# A helical minibinder against a DUF523 domain-containing protein

A tyrosine at the end of a helix is the landmark of this site on the target, a DUF523 domain-containing protein. Beside it runs a largely hydrophobic strand, flanked by loops and helices, with charged residues around the rim.

Target sequence: MARETVLVSLCAFGVPCRYHGQTHKMGHELFKRKRVAALMERYEVLPLCGEMLGGLPTPRPPCEVVKQDGAIVVHERGGDRVYTQEYFKGARQAVRLCEIYGVKKAYLLKNSPMCGPGYGILARMLEKHGIVVRPL

Starting design, a minibinder of 72 residues: MSEDEEAKRLFVQQLRGVLGSPAAERIAELIVELLRRGSSREILEAYSEIIAAQRRGDFEKAERILARLERR

Modelled complex:
């Protein structure tokens, strides 16, 4: 009777792993918890934050995924700092955990340089490893 | 190294950004056990309540919640 295990973005659980760190809890957290609760009725949930796995602090400067000189780069919005290596490290480690737990699907937050379906570093790497990414 | 030990190391690494090392290690061990048992719903309590209490400095509450989950 083992249910399928799916990856869910950690910050959907009210964990302060989002880059801005200063949001009111009402509304958004309750809505995210309702979505997560629905997933937990159907699935076992593996909650991960690729940024924290990669060693980034919380809070941290907001970052963007950009193409720079033909390469994918993650840099601080409005600043010069680059976090590409930390993002890729965190994404590789998240993929390894998905392998350990047999994860085939991930529900990731939109508008995130790590999780954003279609462009985030983790979302990209999960898809390269055959894991289906859906928006949370 | 077993896959459980490998997973614990990665969970500790994830949690070090928001917790001290002893709490991160205990929560990581709990997460591996809960996933093995198919009890992942209880991971929400470990993440949302324990980490929130730790961030407020309410270490007694964080310890009570963690100890309760460990007894299950």
């Amino acid at each position: 009777m083992a249910r399928e295990t799916v990856l869910v973005s950690l910050c959907a659980f009210g964990v302060p792993c989002r880059y801005h760190g200063q949001t009111h809890k009402m509304g958004h957290e309750l809505f995210k918890r309702k979505r997560v609760a629905a997933l937990m009725e159907r699935y076992e949930v593996l909650p991960l934050c690729g940024e924290m796995l990669g060693g980034l602090p919380t809070p941290r400067p907001p970052c963007e995924v950009v193409k720079q000189d033909g390469a994918i780069v993650v840099h601080e919005r409005g600043g010069d700092r680059v976090y590409t290596q930390e993002y890729f490290k965190g994404a590789r480690q998240a993929v390894r955990l998905c392998e350990i737990y047999g994860v085939k699907k991930a529900y990731l937050l939109k508008n995130s340089p790590m999780c954003g379906p279609g462009y985030g570093i983790l979302a990209r790497m999960l898809e390269k490893h055959g894991i289906v990414v859906r928006p949370l | 190294m077993s896959e459980d030990e490998e997973a614990k190391r990665l969970f500790v690494q994830q949690l070090r950004g928001v917790l001290g090392s002893p709490a991160a290690e205990r929560i990581a061990e709990l997460i591996v056990e809960l996933l093995r048992r198919g009890s992942s719903r209880e991971i929400l309590e470990a993440y949302s309540e324990i980490i929130a209490a730790q961030r407020r400095g309410d270490f007694e509450k964080a310890e009570r919640i963690l100890a309760r989950l460990e007894r299950r």

All structures and outcomes here are predictions, untested by experiment.

That tyrosine is target Y101. The binder's first helix lies across it and reaches toward target M52 and L53, while the second helix also touches Y101. The third starts at the target strand, by E44 and V45, and continues past target F13, V15 and P16. Each step modifies the best design so far.

## The rim and the third helix

Consider E3D/V18M, which is predicted to leave binding about where it is. In the first helix, the shorter aspartate keeps the salt bridge to target R96 and the contact with I100. In the following loop, methionine touches target M52 as valine does and also reaches V15. The extra reach brings no evident benefit in this pair, so we keep the starting design.

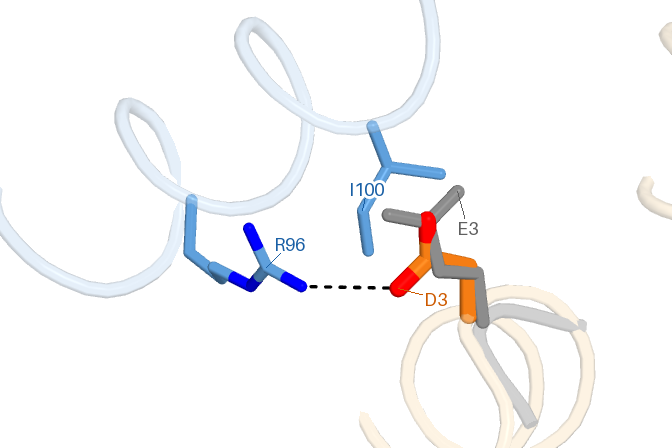
Binder E3D beside target R96 and I100, with the old side chain gray, the new one orange and target residues blue. Only one of the repeated predictions is pictured each time, with dashes for its possible hydrogen bonds; the discussion ignores those that don't recur across predictions.

Once S39R/I51V is made, the modelled interaction is strengthened. Binder position 39, at the start of the third helix, hydrogen-bonds to target E44 through its backbone, as serine or as arginine. Farther along, the smaller valine rests against target P16 where isoleucine meets V15. It may fit that loop better, but we cannot separate the two changes. Both are carried forward.

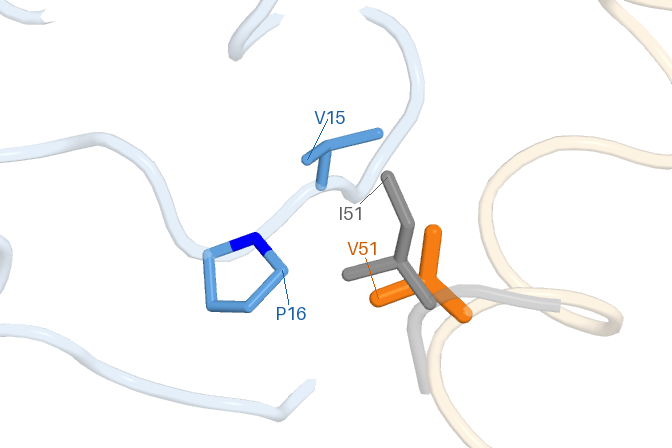
Binder I51V with target V15 and P16.

Variant S48G, modelled against the target, shows a gain in affinity. The serine lies against target G14, whereas glycine makes a backbone-to-backbone hydrogen bond with target F13, and binder E45 picks up target M40. Glycine usually costs helix stability, but removing the side chain probably lets the third helix approach the target loop more closely. We keep it.

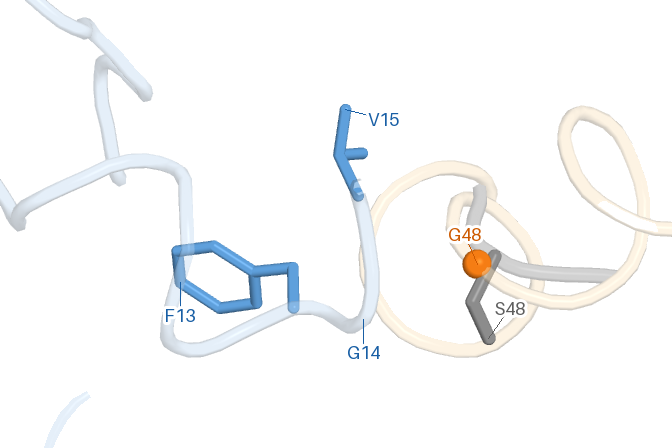
Binder S48G with target F13, G14 and V15.

## Around target Y101 and the strand

Next is V32S/L35K, and the result is expected to bind far more loosely than the best design so far. In the second helix, V32 only grazes target Y101 and serine makes no lasting contact, while lysine lies against that ring as L35 does. These small differences hardly explain the loss. Replacing two hydrophobic residues with polar ones may disturb the binder's own packing or partly bury a charge. The pair is dropped.

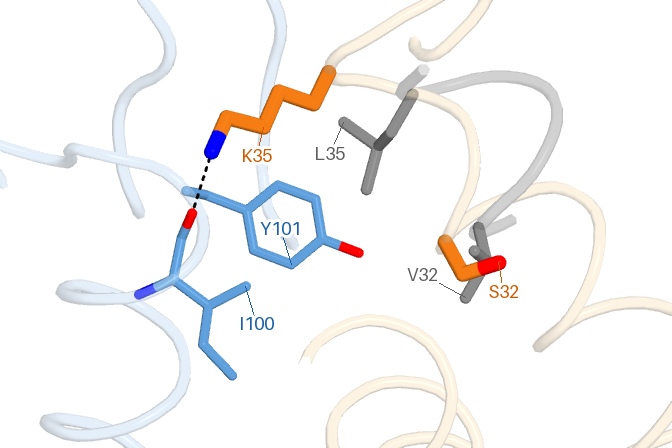
Binder V32S/L35K near target I100 and Y101, with the old binder laid onto the new pose.

Consider F11L/R39F, which greatly worsens predicted binding. In the first helix, F11 sits among target L46, L48, L97 and Y101; leucine only brushes this patch and no longer reaches Y101. Phenylalanine at binder position 39 gives up the backbone hydrogen bond to target E44. Binder I31 gains target P47, but binder E45 loses target M40. This step alone cannot apportion the damage, and neither change is kept.

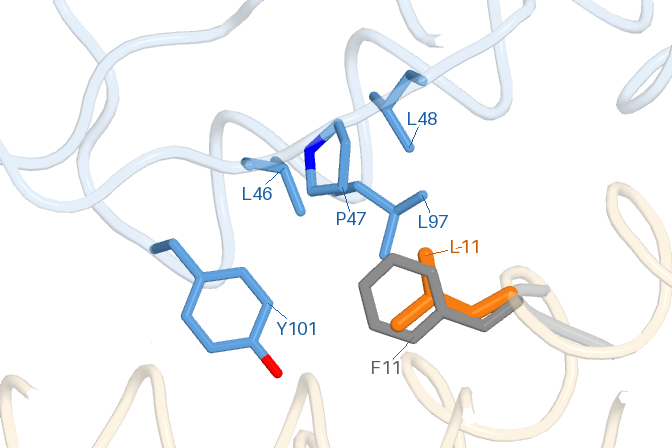
Binder F11L with target L46, P47, L48, L97 and Y101.

With S40A/E45A made, the computed interaction is undermined. Binder S40 hydrogen-bonds to target E44 and the backbone of V45; alanine, lacking the hydroxyl, retains only its own backbone bond to E44. Binder A45 leaves target M40, and binder R41 loses its salt bridge to target E41, ending up near the like charge of target R3. The missing hydroxyl is a plausible cause, though it is not isolated. We discard both changes.

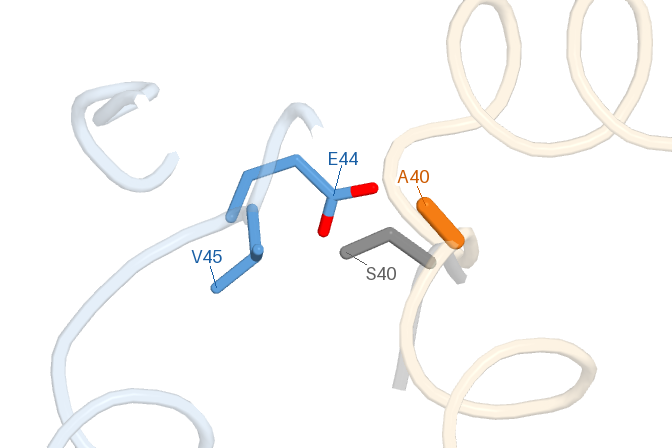
Binder S40A with target E44 and V45.

Variant A7F shows a large loss in predicted affinity. The first-helix alanine sits against target Y101, and phenylalanine extends to target L46 and L97 as well. However, binder F11 loses target L97, binder E3 its salt bridge to target R96, and binder E6 its contact with target I100. I read this as a ring wedged into a space suited to a methyl group, displacing its neighbours. Alanine stays.

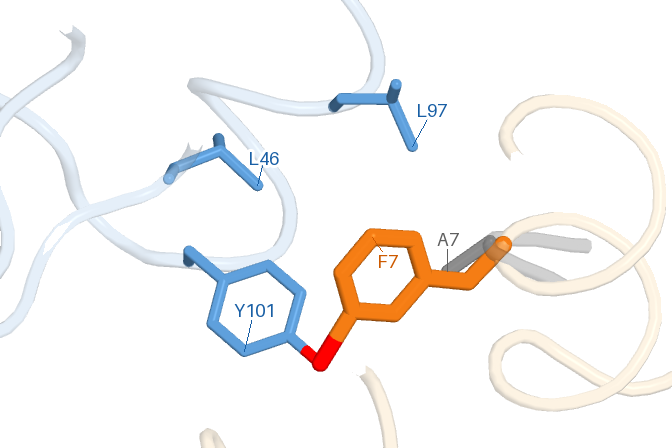
Binder A7F with target L46, L97 and Y101.

## Target M40 and the turn after L53

Here it is R41K being evaluated, and it is predicted to bind about as tightly as the best design so far. Both side chains reach from the third helix to lie on target M40 and pair with target E41. A long aliphatic stem with a positive tip seems to serve in either form. Arginine remains.

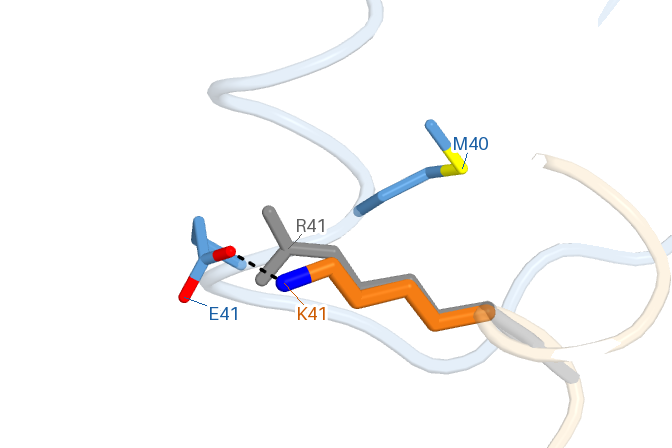
Binder R41K with target M40 and E41.

Consider Q13Y/G17I, which tends to leave modelled binding alone. Binder Q13 hydrogen-bonds to target Q93 and the backbone of L53; tyrosine instead lies over target L53 and G55 and bonds to K89. In the binder loop, isoleucine covers target M52, G55 and P57, where glycine makes only glancing contact. Losses elsewhere may offset this: binder F11 leaves target L48, binder Q14 loses its bond to the target P47 backbone, and binder E45 leaves target M40. The pair is not adopted.

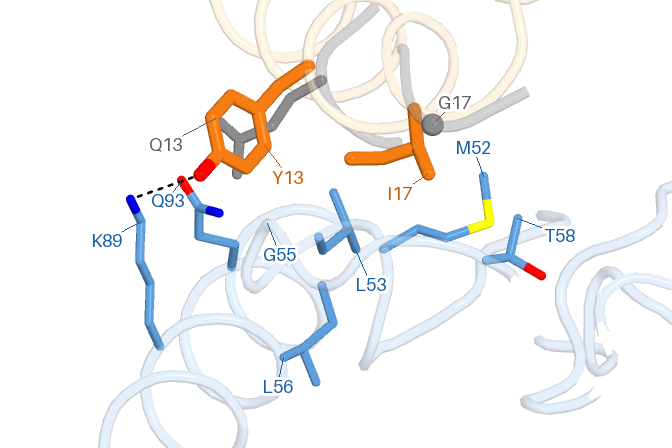
Binder Q13Y/G17I with target M52, L53, G55, K89 and Q93 among the residues drawn.

Once F11L/Q13Y is made, the predicted interaction is stronger. Leucine only skims target P47 and L48, tyrosine again covers target L53 and G55, and binder R16 now hydrogen-bonds to the backbone of target M52 and G55. The gains around this turn may outweigh the lost phenylalanine packing. Each change has appeared before with another partner and brought no benefit, so context matters, and suspicion for the F11L/R39F result shifts toward R39F. Both F11L and Q13Y are carried forward.

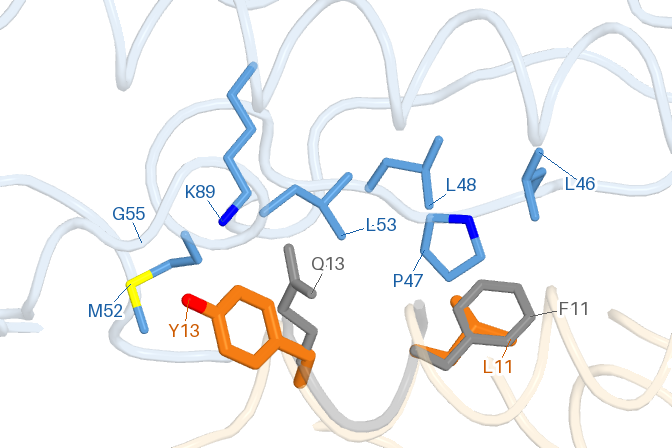
Binder F11L/Q13Y with target L46, P47, L48, M52, L53, G55 and K89.

## The hydrophobic patches and their borders

Variant Y13F/L44R, modelled against the target, suffers a large loss in affinity. Binder position 13 keeps its ring on target L53 and G55 and touches K89, although binder R16 loses its contacts. In the third helix, L44 nestles among target F13, M40, V45 and P47, and arginine retains only F13 and M40. A charge in that greasy hollow is the likelier problem, though the pair cannot prove it. Neither change is kept.

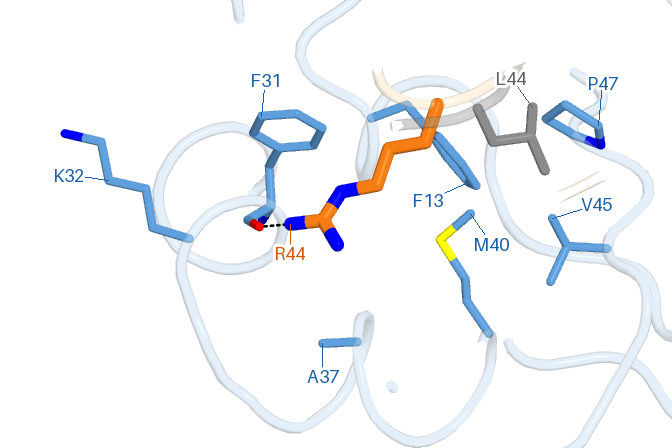
Binder L44R with surrounding target residues, including F13, M40, V45 and P47.

The change under evaluation is L10E, and the expected binding is about as tight as before. This first-helix leucine touches target L53, Q93 and L97. Glutamate gives up L53 but still lies against the other two and hydrogen-bonds to Q93, apparently an even trade. We stay with leucine.

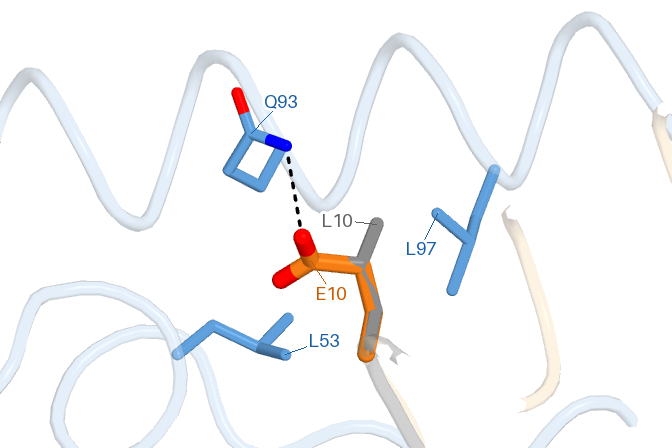
Binder L10E with target L53, Q93 and L97.

Consider R36S/R41S, which worsens computed binding. In the second helix, R36 rests on target Y101, while serine finds no stable partner. Serine at binder position 41 still touches target M40 but cannot form the salt bridge to target E41. Binder R16 also disengages. The lost reach and charge probably matter, though either change could be responsible. Both arginines stay.

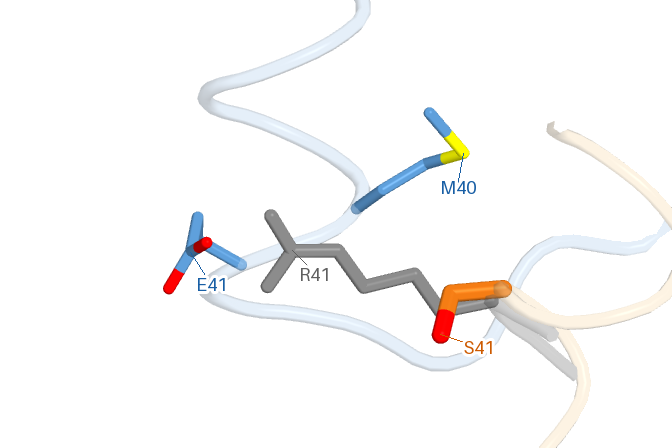
Binder R41S with target M40 and E41.

After I31L is made, the modelled interaction is essentially preserved. Either isomer reaches from the second helix to target P47. Binder R16 loses its contacts here too, while others appear, including binder L11 on target L97 and a hydrogen bond from binder Y13 to target K89. Losing the R16 contacts therefore need not be costly. Isoleucine is retained.

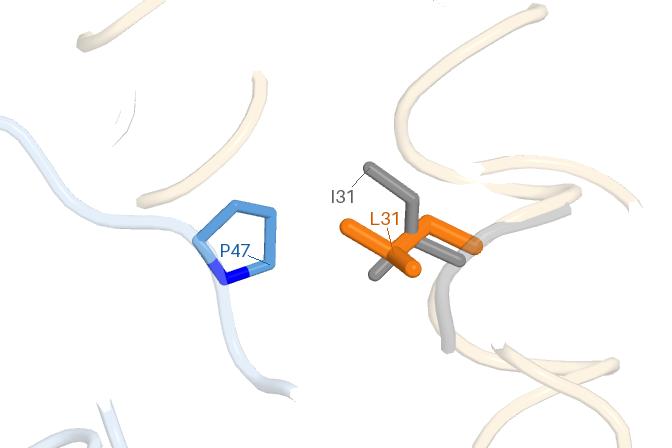
Binder I31L with target P47.

## The early turns of the third and first helices

Variant S40R shows a steep fall in predicted affinity. The serine's hydrogen bonds to target E44 and V45 all disappear, including the backbone bond that alanine keeps, and arginine finds no steady contact. Binder R16 lets go as well. The bulky side chain probably cannot fit where the third helix meets the target strand, so serine stays.

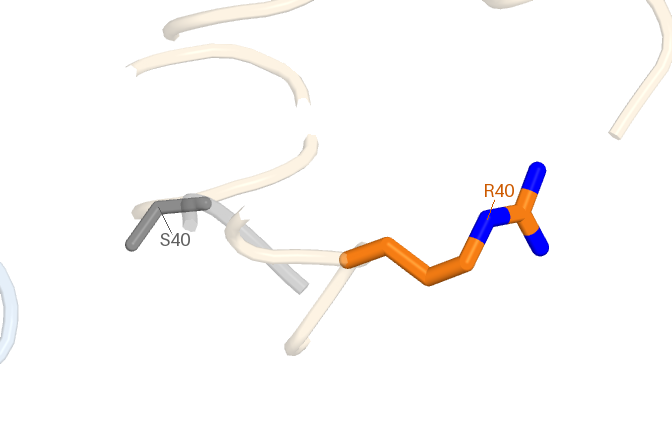
Binder S40R, with the old binder laid onto the new pose and no target residue close enough to draw.

Now it is L44K being evaluated, and the result is a far looser predicted binder. Lysine only grazes target F13, abandoning leucine's contacts with target M40, V45 and P47, and binder R16 again detaches. This single change supports the inference from L44R that the hollow suits a hydrophobic side chain and accommodates a positive charge poorly. Leucine remains.

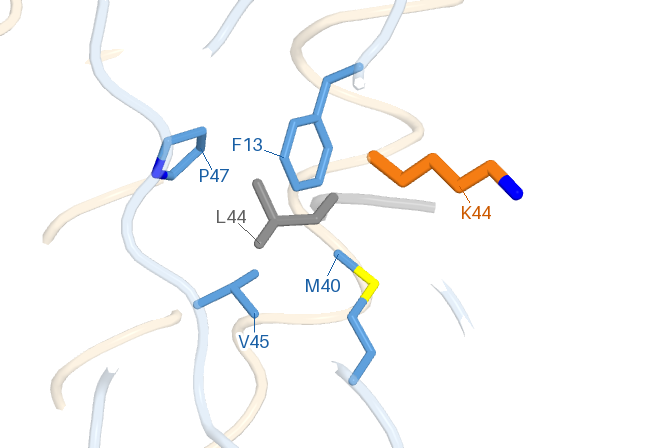
Binder L44K with target F13, M40, V45 and P47.

Consider E6N, which is expected to make little difference to binding. The first-helix glutamate forms a salt bridge with target R96 and touches I100, whereas asparagine merely brushes R96. An exposed ion pair often contributes little because water competes for both charges, which may be the case here. The change is not adopted.

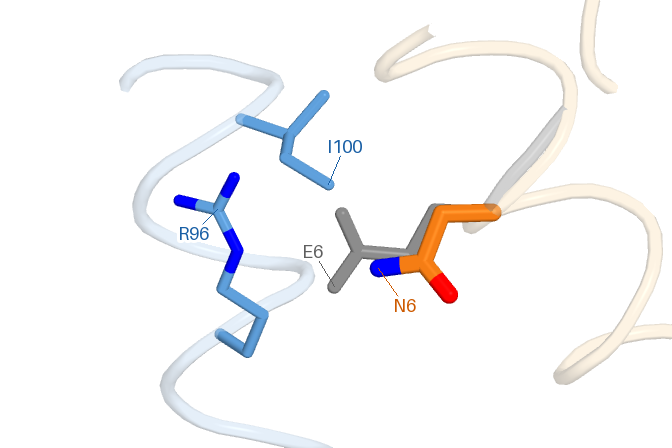
Binder E6N with target R96 and I100.

## The whole interface

The best design overall is F11L/Q13Y/S39R/S48G/I51V. It is predicted to bind far better than the starting design, with a confidently modelled interface.

Final sequence: MSEDEEAKRLLVYQLRGVLGSPAAERIAELIVELLRRGRSREILEAYGEIVAAQRRGDFEKAERILARLERR

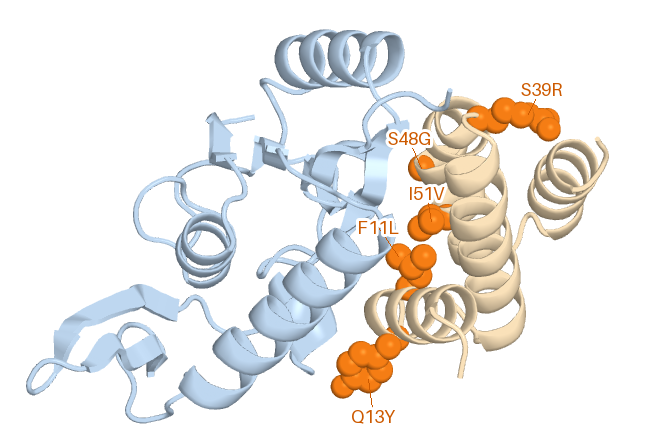
The final complex, with the target pale blue, the binder pale orange and side chains that differ from the start as orange spheres.

The predictions favor a closely seated third helix: a small hydrogen-bonding serine at binder position 40 against target E44 and V45, a hydrophobic leucine at 44, and glycine at 48 beside the target F13 backbone. Binder position 41 accepts either long positive side chain opposite target E41, while binder R39 and V51 are supported only as a pair.

In the first helix, they favor a small alanine at position 7 against target Y101, and tyrosine at 13 together with leucine at 11. Binder Q14 bonds to the target backbone but is never varied. Binder positions 3, 6, 10, 18 and 31 tolerate the replacements tried.

The predictions argue against bulk at binder positions 7 and 40, positive charge at 44, making 32 and 35 polar together, shortening both 36 and 41 to serine, and possibly phenylalanine at 39.